# Fitting an antibody to a disulfide oxidoreductase

A site built from helices and loops sets a binder a mixed chemical problem. Oily side chains are worth covering, but they lie among charges and backbone groups that need new partners once water is pushed away. Here the site belongs to a disulfide oxidoreductase, and the binder is an antibody Fv.

Target sequence: MDQVTRDMTIMEVVNKHPQCIRVFYQHGLFCIGCSVAYRETVEQGAAAHGIEVEQLMRELNQAAGDKPGS

Starting antibody: VH: EVKLEESGGGLVQAGGSMKLSCVASGFTFSDYFFNWVRQSPEKGLEWVAEIRSKADSYATHYAESVKGRFSISRDDSRSTVYLQMNNLRAEDTGIYYCTRGLQKGQRTMGYWGQGTSVTVSS VL: DIVLTQSPASLAVSPGQRATISCRPSESAGEGTFIVMNWFQQKPGQPPKLLIYANFIRASGVPARFTGSGSGTDFSLNIHPMEEDDIAMYFCQQEQEFRFTFGGGTKLEIK

Modelled complex:
């Protein structure tokens, strides 16, 4: 079962799995200074930035599984 | 090589005005966010103001302690960031650093100049 | 604004040992629950230098002996093994959507 789903908001993901912040930074999806991160889902953010959502989901779930603590 | 050079500091009387400059080189200036951060022995490091890039319509933000008195601006054609400081107070004394975002459109303060000293006398 | 409380204010560590610096954000300012924490090193006469950003990402050129950890209300910077070159002031800094705040700093010395 995936720990991160595409329907979660970007902020929900990073709050539950802080290690995922690296993945968002690498893809430029962590919207610095932008409140839409509290409203945009992972899927919406990927679509808005032209990013392949399936690869983003794999990377997010890999990072969440690395278990640096919650 | 990323380079930021602050200038314009010095001694000024309380209530006075001063304008700082930060000349940048080694990168595409219009892509980056800039900040002013000041440092004093009494207050440590204190963020002052942010100006965002052309892609963000040059949005600006200010620390509450300087809002209404300080104005950050930029001239992309001259690769220069400015800080206009009005109605200066003793607590504005410190070293003023110009910072550039670590990456395009990113707020993280990745590069710092050497700073310019501002002393506000009573 | 989120107030950052660093501890200790001063720390002396023998070479080869572990230095740990703590940074605690205020809960009263934390209605936004996610904290983006950065760490800076400052040597005398120099500007701050970015060490760690986004909680645990090392900036380019920063040695692996520097690690950031924590989330929520407790963050730390670890330096292991401690080297003489690491004598400096260290500051935590957090990013909010439209502002930044810095911790008060920690002076790290050789014991």

Every structure and binding effect below is computed rather than measured. Residues are numbered sequentially along each chain, without an antibody numbering scheme. Each candidate is made from, and compared with, the running best, initially the starting antibody.

## Heavy-chain R52V + T108Y + light-chain E95Y + E97V

Problem: In CDR-L3, light-chain E97 rests against target C34 and S35 and hydrogen-bonds to the S35 backbone. Light-chain E95 and heavy-chain T108 only graze the target, and heavy-chain R52 has no steady contact. Would you expect these replacements to loosen the antibody's hold?

Solution: Yes, the predicted hold loosens. No reliable pose emerges. Losing the hydrogen bond may matter, but the four effects cannot be separated.

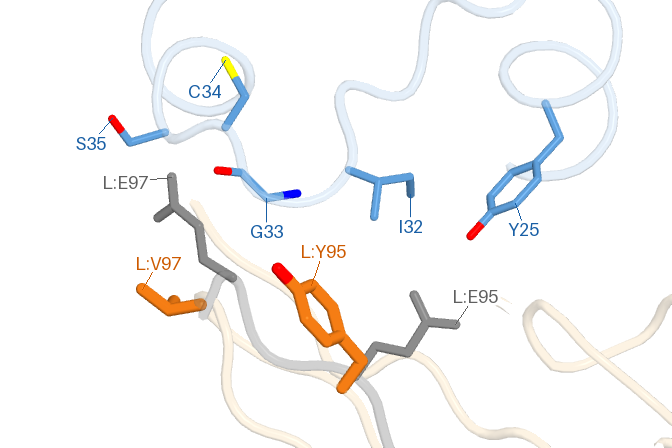
Light-chain E97V + E95Y overlaid on the earlier pose, with old side chains gray, new ones orange, and target Y25, I32, C34 and S35 blue. Dashes in these pictures mark polar contacts in a single prediction; only those that persist from model to model count as bonds in the text.

## Light-chain A54S

Problem: Light-chain A54, in CDR-L2, sits against target I21 and Y25. How does serine change binding?

Solution: It erodes predicted binding. The pose is uncertain, but a hydroxyl may be costly to bury against these largely nonpolar neighbours.

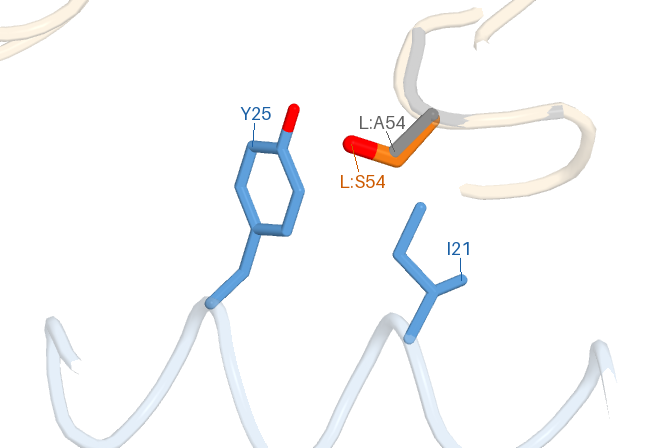
Light-chain A54S overlaid on the earlier pose, beside target I21 and Y25.

## Light-chain E95F

Problem: Light-chain E95 brushes target Y25 and I32. Would you expect phenylalanine to destabilise the complex?

Solution: Yes, the modelled complex is destabilised, and has no dependable pose. Although the neighbours look suitable for a ring, the space may favor a flexible, polar side chain.

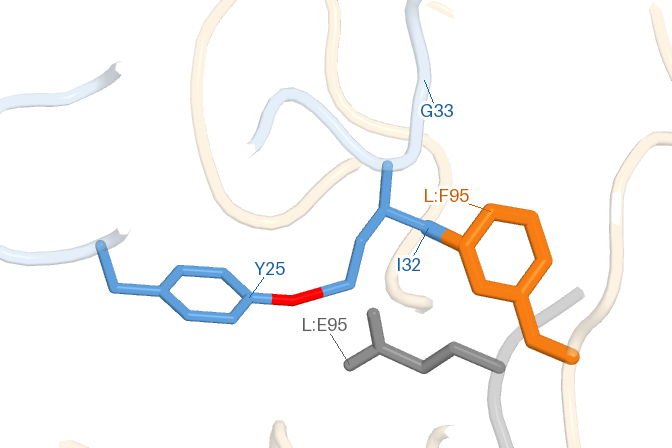
Light-chain E95F with target Y25, I32 and G33.

## Light-chain F56D

Problem: Light-chain F56, in CDR-L2, covers target P18, Q19 and I21. Does aspartate make the association less stable?

Solution: No, it is predicted to become more stable, and this candidate becomes the running best. The aspartate just reaches target R22, possibly attracted by its positive charge, and the antibody shifts. Some light-chain contacts go, while heavy-chain Q103 bonds to the backbone of target Y25, heavy-chain R107 meets target C34, and light-chain V36 meets target Y25. The gain may owe much to this repositioning.

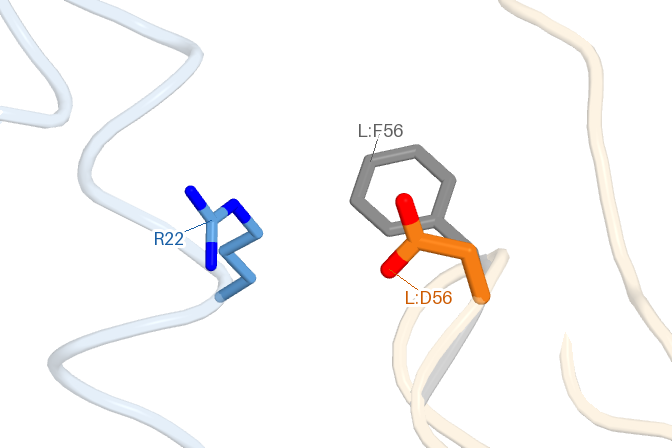
Light-chain F56D near target R22, with the old binder overlaid on the new pose.

## Heavy-chain K104H

Problem: Heavy-chain K104, in CDR-H3, skims target G28 and H49. Would you expect histidine to loosen the hold?

Solution: Yes, the computed hold loosens. Histidine makes no lasting contact, though lysine's faint contacts hardly explain the loss.

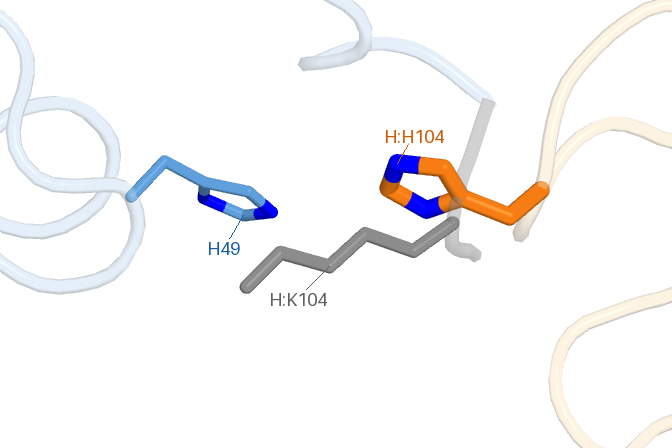
Heavy-chain K104H with target H49.

## Heavy-chain K104G + T108E + light-chain V36W + Y53F

Problem: Light-chain V36, in CDR-L1, lies against target Y25 and I32, and light-chain framework residue Y53 also meets Y25. Heavy-chain K104 and T108 touch only lightly. How do these replacements change binding?

Solution: They erode predicted binding severely, leaving no trustworthy pose. Tryptophan could crowd the space around target Y25, but its effect is not isolated.

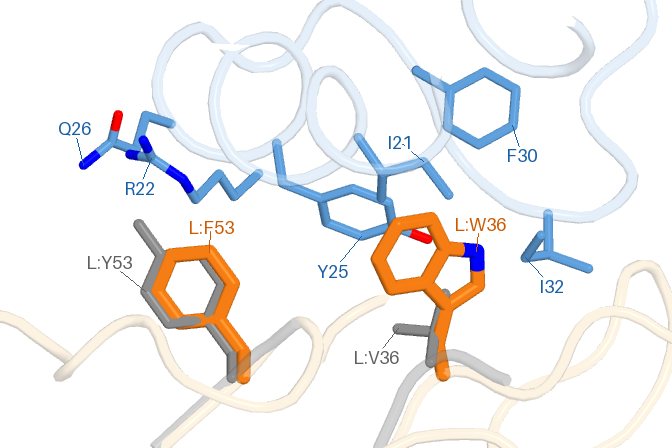
Light-chain V36W + Y53F overlaid on the earlier pose, among target I21, R22, Y25 and I32.

## Heavy-chain G105L + Q106H + light-chain V36I + A54S

Problem: In CDR-H3, heavy-chain G105 grazes target C31 and C34. Heavy-chain Q106 and light-chain V36 and A54 all lean on target Y25. Would you expect this set to destabilise the complex?

Solution: Yes, the predicted destabilisation is large. The pose is unresolved. Added bulk may be hard to accommodate, and light-chain A54S is already unfavorable alone.

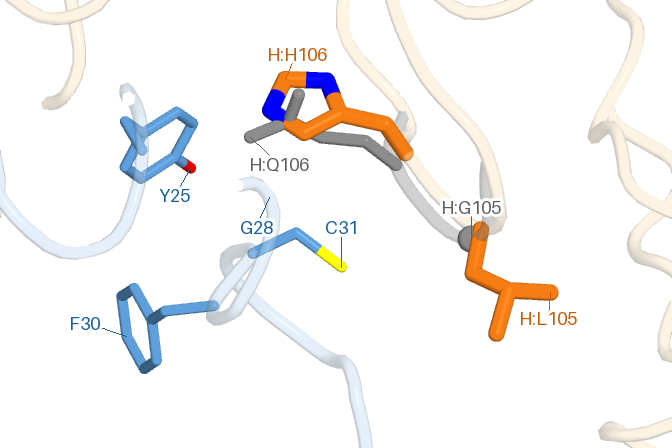
Heavy-chain Q106H + G105L overlaid on the earlier pose, with target Y25, G28, F30 and C31.

## Heavy-chain Q106H

Problem: Heavy-chain Q106 presses against target Y25 and hydrogen-bonds to its backbone. Does histidine alone make the association less stable?

Solution: Yes, the modelled association is less stable. Histidine leaves target Y25 for the stretch from G28 to C31, bonding to the G28 and F30 backbones, while heavy-chain Q103 loses its bond to target Q26. The rigid ring may win its contacts at the expense of the loop's overall fit.

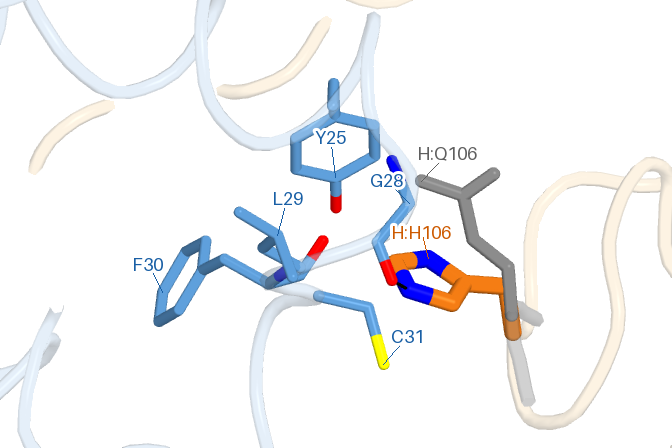
Heavy-chain Q106H with target Y25, G28, L29, F30 and C31.

## Light-chain E97W

Problem: In the running best, light-chain E97 lies against target G33. Would you expect tryptophan to loosen the hold?

Solution: Yes, the predicted hold loosens greatly, and the antibody cannot be placed reliably. Glycine offers only backbone, which may leave a large ring nowhere to settle.

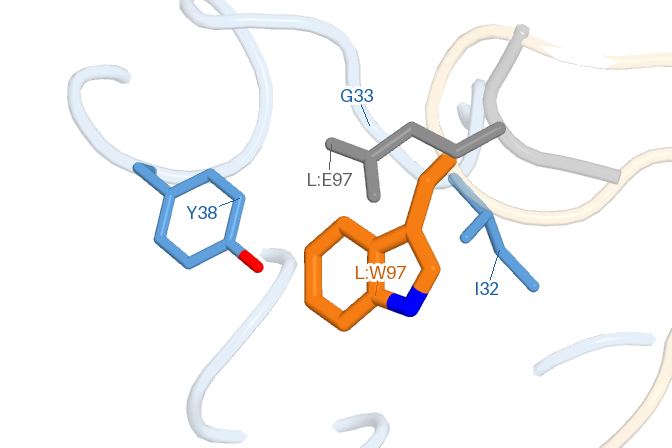
Light-chain E97W with target I32, G33 and Y38.

## Light-chain E97F

Problem: Phenylalanine is a smaller aromatic replacement for light-chain E97, next to target G33. How does it change binding?

Solution: It sharply erodes predicted binding, again without a clear pose. Both rings add bulk and remove a charge, and either change could be responsible.

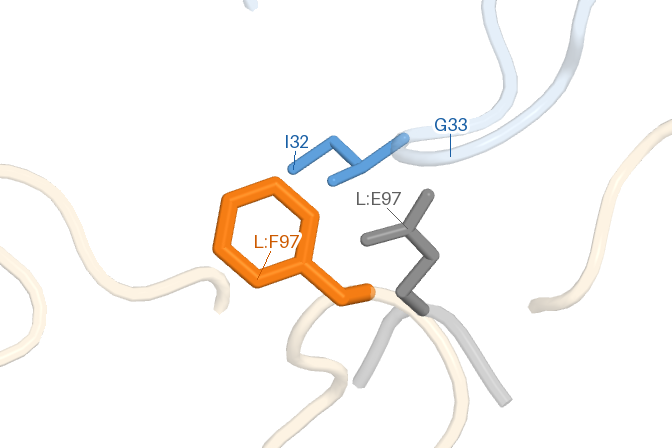
Light-chain E97F with target I32 and G33.

## Heavy-chain R107L + light-chain F34N + Y53P + A54V

Problem: Heavy-chain R107 contacts target C31, I32 and C34. Light-chain F34, in CDR-L1, covers target V14, P18 and I21, while light-chain Y53 and A54 meet target Y25. Would you expect these replacements to destabilise the complex?

Solution: Yes, the complex is predicted to be far less stable. No credible pose remains, plausibly because several contact patches are disturbed at once.

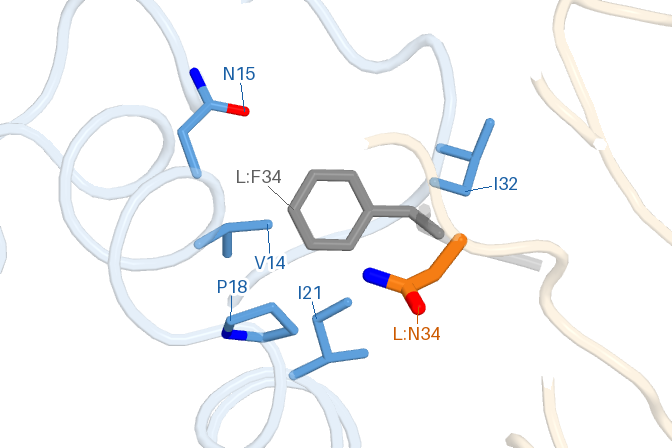
Light-chain F34N overlaid on the earlier pose, near target V14, P18 and I21.

## Heavy-chain R107S

Problem: From CDR-H3, heavy-chain R107 lies along target C31 and C34 and hydrogen-bonds to the I32 backbone. Does serine make the association less stable?

Solution: Yes, computed stability falls steeply. The pose is uncertain, but serine is probably too short to supply either arginine's packing or its hydrogen bond.

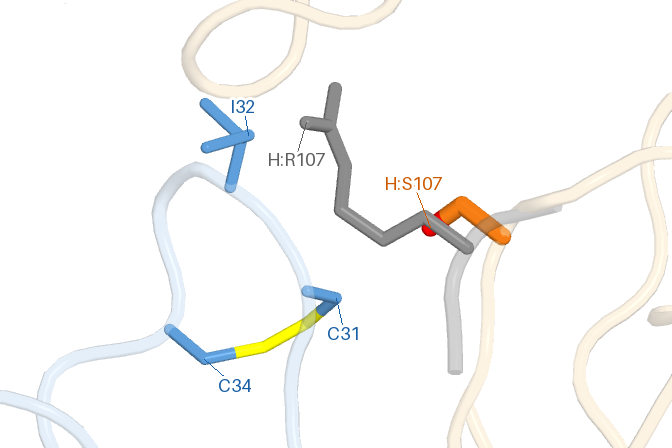
Heavy-chain R107S with target C31, I32 and C34.

## Heavy-chain A55Q + Q103K + Q106L + light-chain I57L

Problem: Heavy-chain A55, in CDR-H2, has no steady contact. Heavy-chain Q103 bonds to the target backbone at Y25 and Q26, and heavy-chain Q106 at Y25. Light-chain I57, in CDR-L2, meets target R22 and Q26. Would you expect this set to loosen the hold?

Solution: No, the predicted hold tightens, and all four replacements join the running best. Heavy-chain Q55 reaches target V36, heavy-chain K103 keeps the bond to target Q26, and heavy-chain L106 covers target Y25 and G28. Light-chain L57 and E95 also settle against target Y25. Broader packing may outweigh the lost hydrogen bonds, though no single replacement can take the credit.

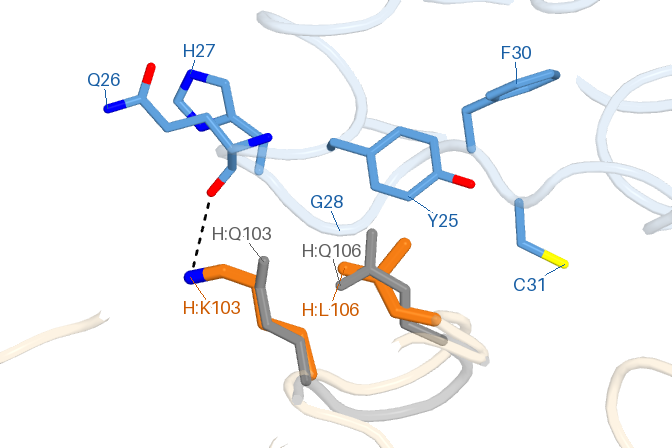
Heavy-chain Q103K + Q106L with target Y25, Q26 and G28.

## Heavy-chain D56E

Problem: Heavy-chain D56, in CDR-H2, hydrogen-bonds to the side chain and backbone of target S35. How does glutamate change binding?

Solution: It boosts predicted binding and is carried forward. Glutamate keeps those bonds, adds one to the backbone of target V36, and nestles against target C34 and S35. Heavy-chain F33 gains contact with target C31, while heavy-chain K103 leaves target G28. One extra methylene probably lets the same charge reach more backbone NH groups.

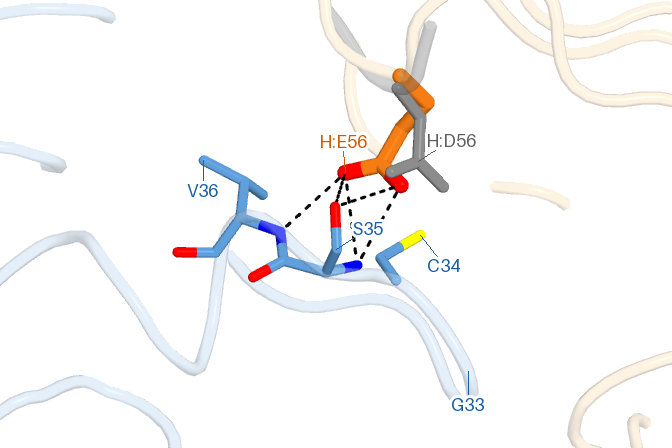
Heavy-chain D56E with target G33, C34, S35 and V36.

## Light-chain F34L

Problem: Light-chain F34 now rests on target P18 and I21. Would you expect leucine to destabilise the complex?

Solution: No, predicted stability is about the same, so the running best stands. Leucine contacts target V14, I21, F30 and I32, apparently trading one hydrophobic fit for another.

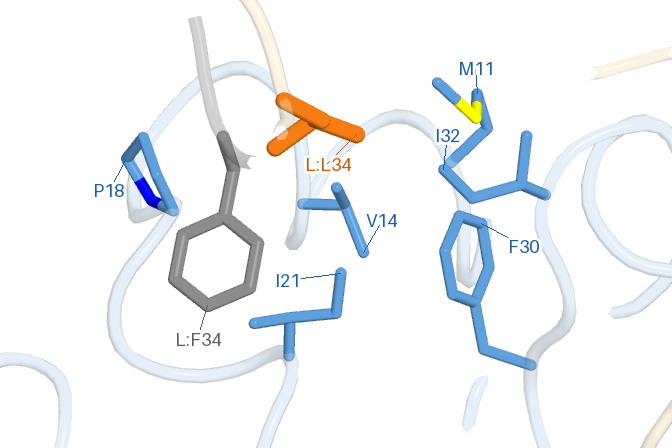
Light-chain F34L among target V14, P18, I21, F30 and I32.

## Light-chain I35T

Problem: Light-chain I35, in CDR-L1, has no persistent target contact. Does threonine make the association less stable?

Solution: No, computed stability barely changes, and the replacement is not kept. Threonine also stays clear of the target, which likely explains the indifference.

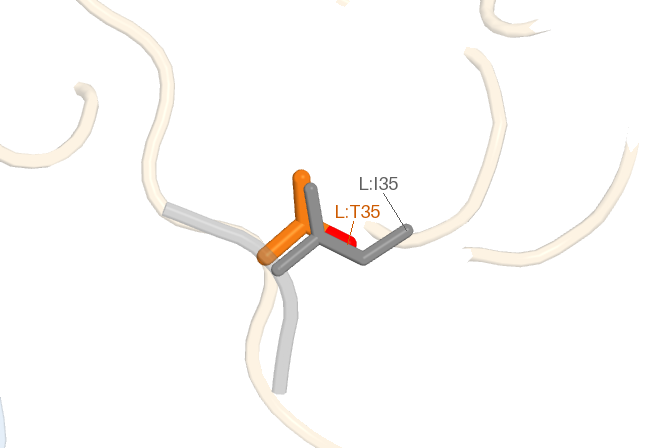
Light-chain I35T, with no target residue close enough to draw.

## Heavy-chain L106T

Problem: Heavy-chain L106 covers target Y25 and G28. Would you expect threonine to loosen the hold?

Solution: No, the predicted hold is essentially unchanged, and leucine stays. Threonine retains only target G28, which heavy-chain K103 also regains, while heavy-chain F33 loses target C31. Touching target Y25 from this position seems dispensable in this design.

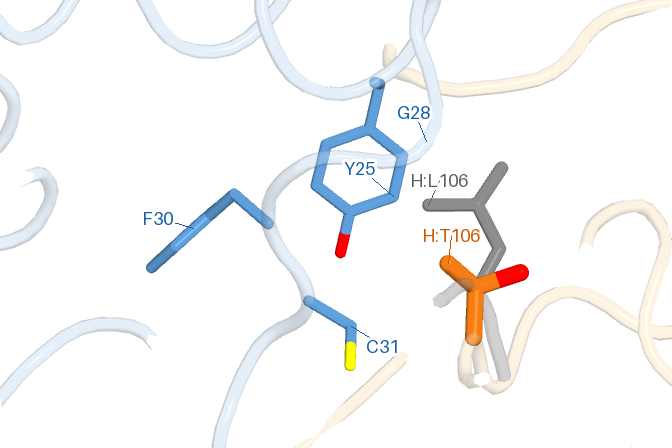
Heavy-chain L106T with target Y25, G28, F30 and C31.

## Light-chain Q96S

Problem: Light-chain Q96, in CDR-L3, grazes target I32. How does serine change binding?

Solution: It leaves predicted binding about as is, and is not adopted. Serine grazes the same residue, and light-chain F34 picks up target M11. The glutamine side chain probably contributes little.

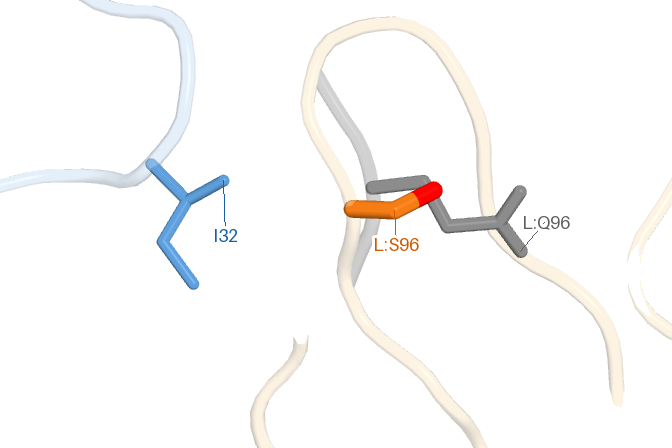
Light-chain Q96S with target I32.

## The resulting antibody

The overall best carries heavy-chain A55Q + D56E + Q103K + Q106L and light-chain F56D + I57L. Its predicted binding is far better than the starting antibody's, with moderate confidence in the modelled interface.

Final antibody: VH: EVKLEESGGGLVQAGGSMKLSCVASGFTFSDYFFNWVRQSPEKGLEWVAEIRSKQESYATHYAESVKGRFSISRDDSRSTVYLQMNNLRAEDTGIYYCTRGLKKGLRTMGYWGQGTSVTVSS VL: DIVLTQSPASLAVSPGQRATISCRPSESAGEGTFIVMNWFQQKPGQPPKLLIYANDLRASGVPARFTGSGSGTDFSLNIHPMEEDDIAMYFCQQEQEFRFTFGGGTKLEIK

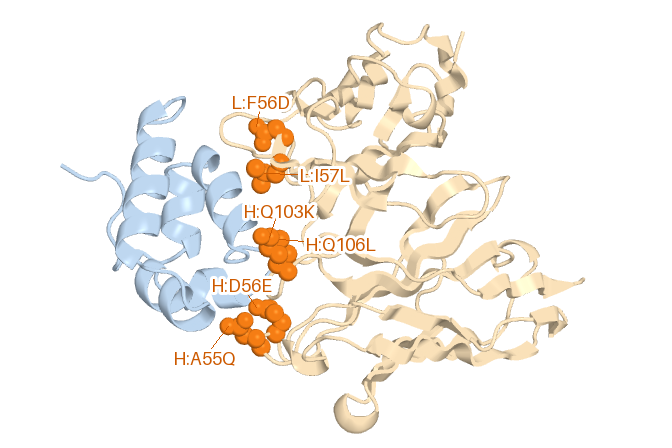
The final complex, with the target pale blue, the antibody pale orange, and side chains that differ from the start as orange spheres.

## What this target wants from a binder

On the helical side, the predictions favor a snug collar around target Y25, formed by light-chain V36, Y53, A54 and E95 and heavy-chain L106. Light-chain E95 also hydrogen-bonds to that tyrosine. Nearby, light-chain D56 forms a salt bridge with target R22, light-chain L57 lies against target R22 and Q26, and heavy-chain K103 bonds to the Q26 backbone. Either phenylalanine or leucine at light-chain position 34 suits the oily patch around target I21.

From target C31 to V36, they favor long polar side chains that reach the backbone. Heavy-chain R107 bonds to target I32, heavy-chain R52 to target G33, and heavy-chain E56 to target S35 and V36. Heavy-chain Q55 adds a hydrogen bond to target E40, while heavy-chain F33 covers target C31 and C34.

The predictions argue most strongly against shortening heavy-chain R107 to serine or putting a large aromatic ring in place of light-chain E97. They also disfavor light-chain A54S and E95F, and histidine at heavy-chain positions 104 and 106, although the latter accepts both leucine and threonine.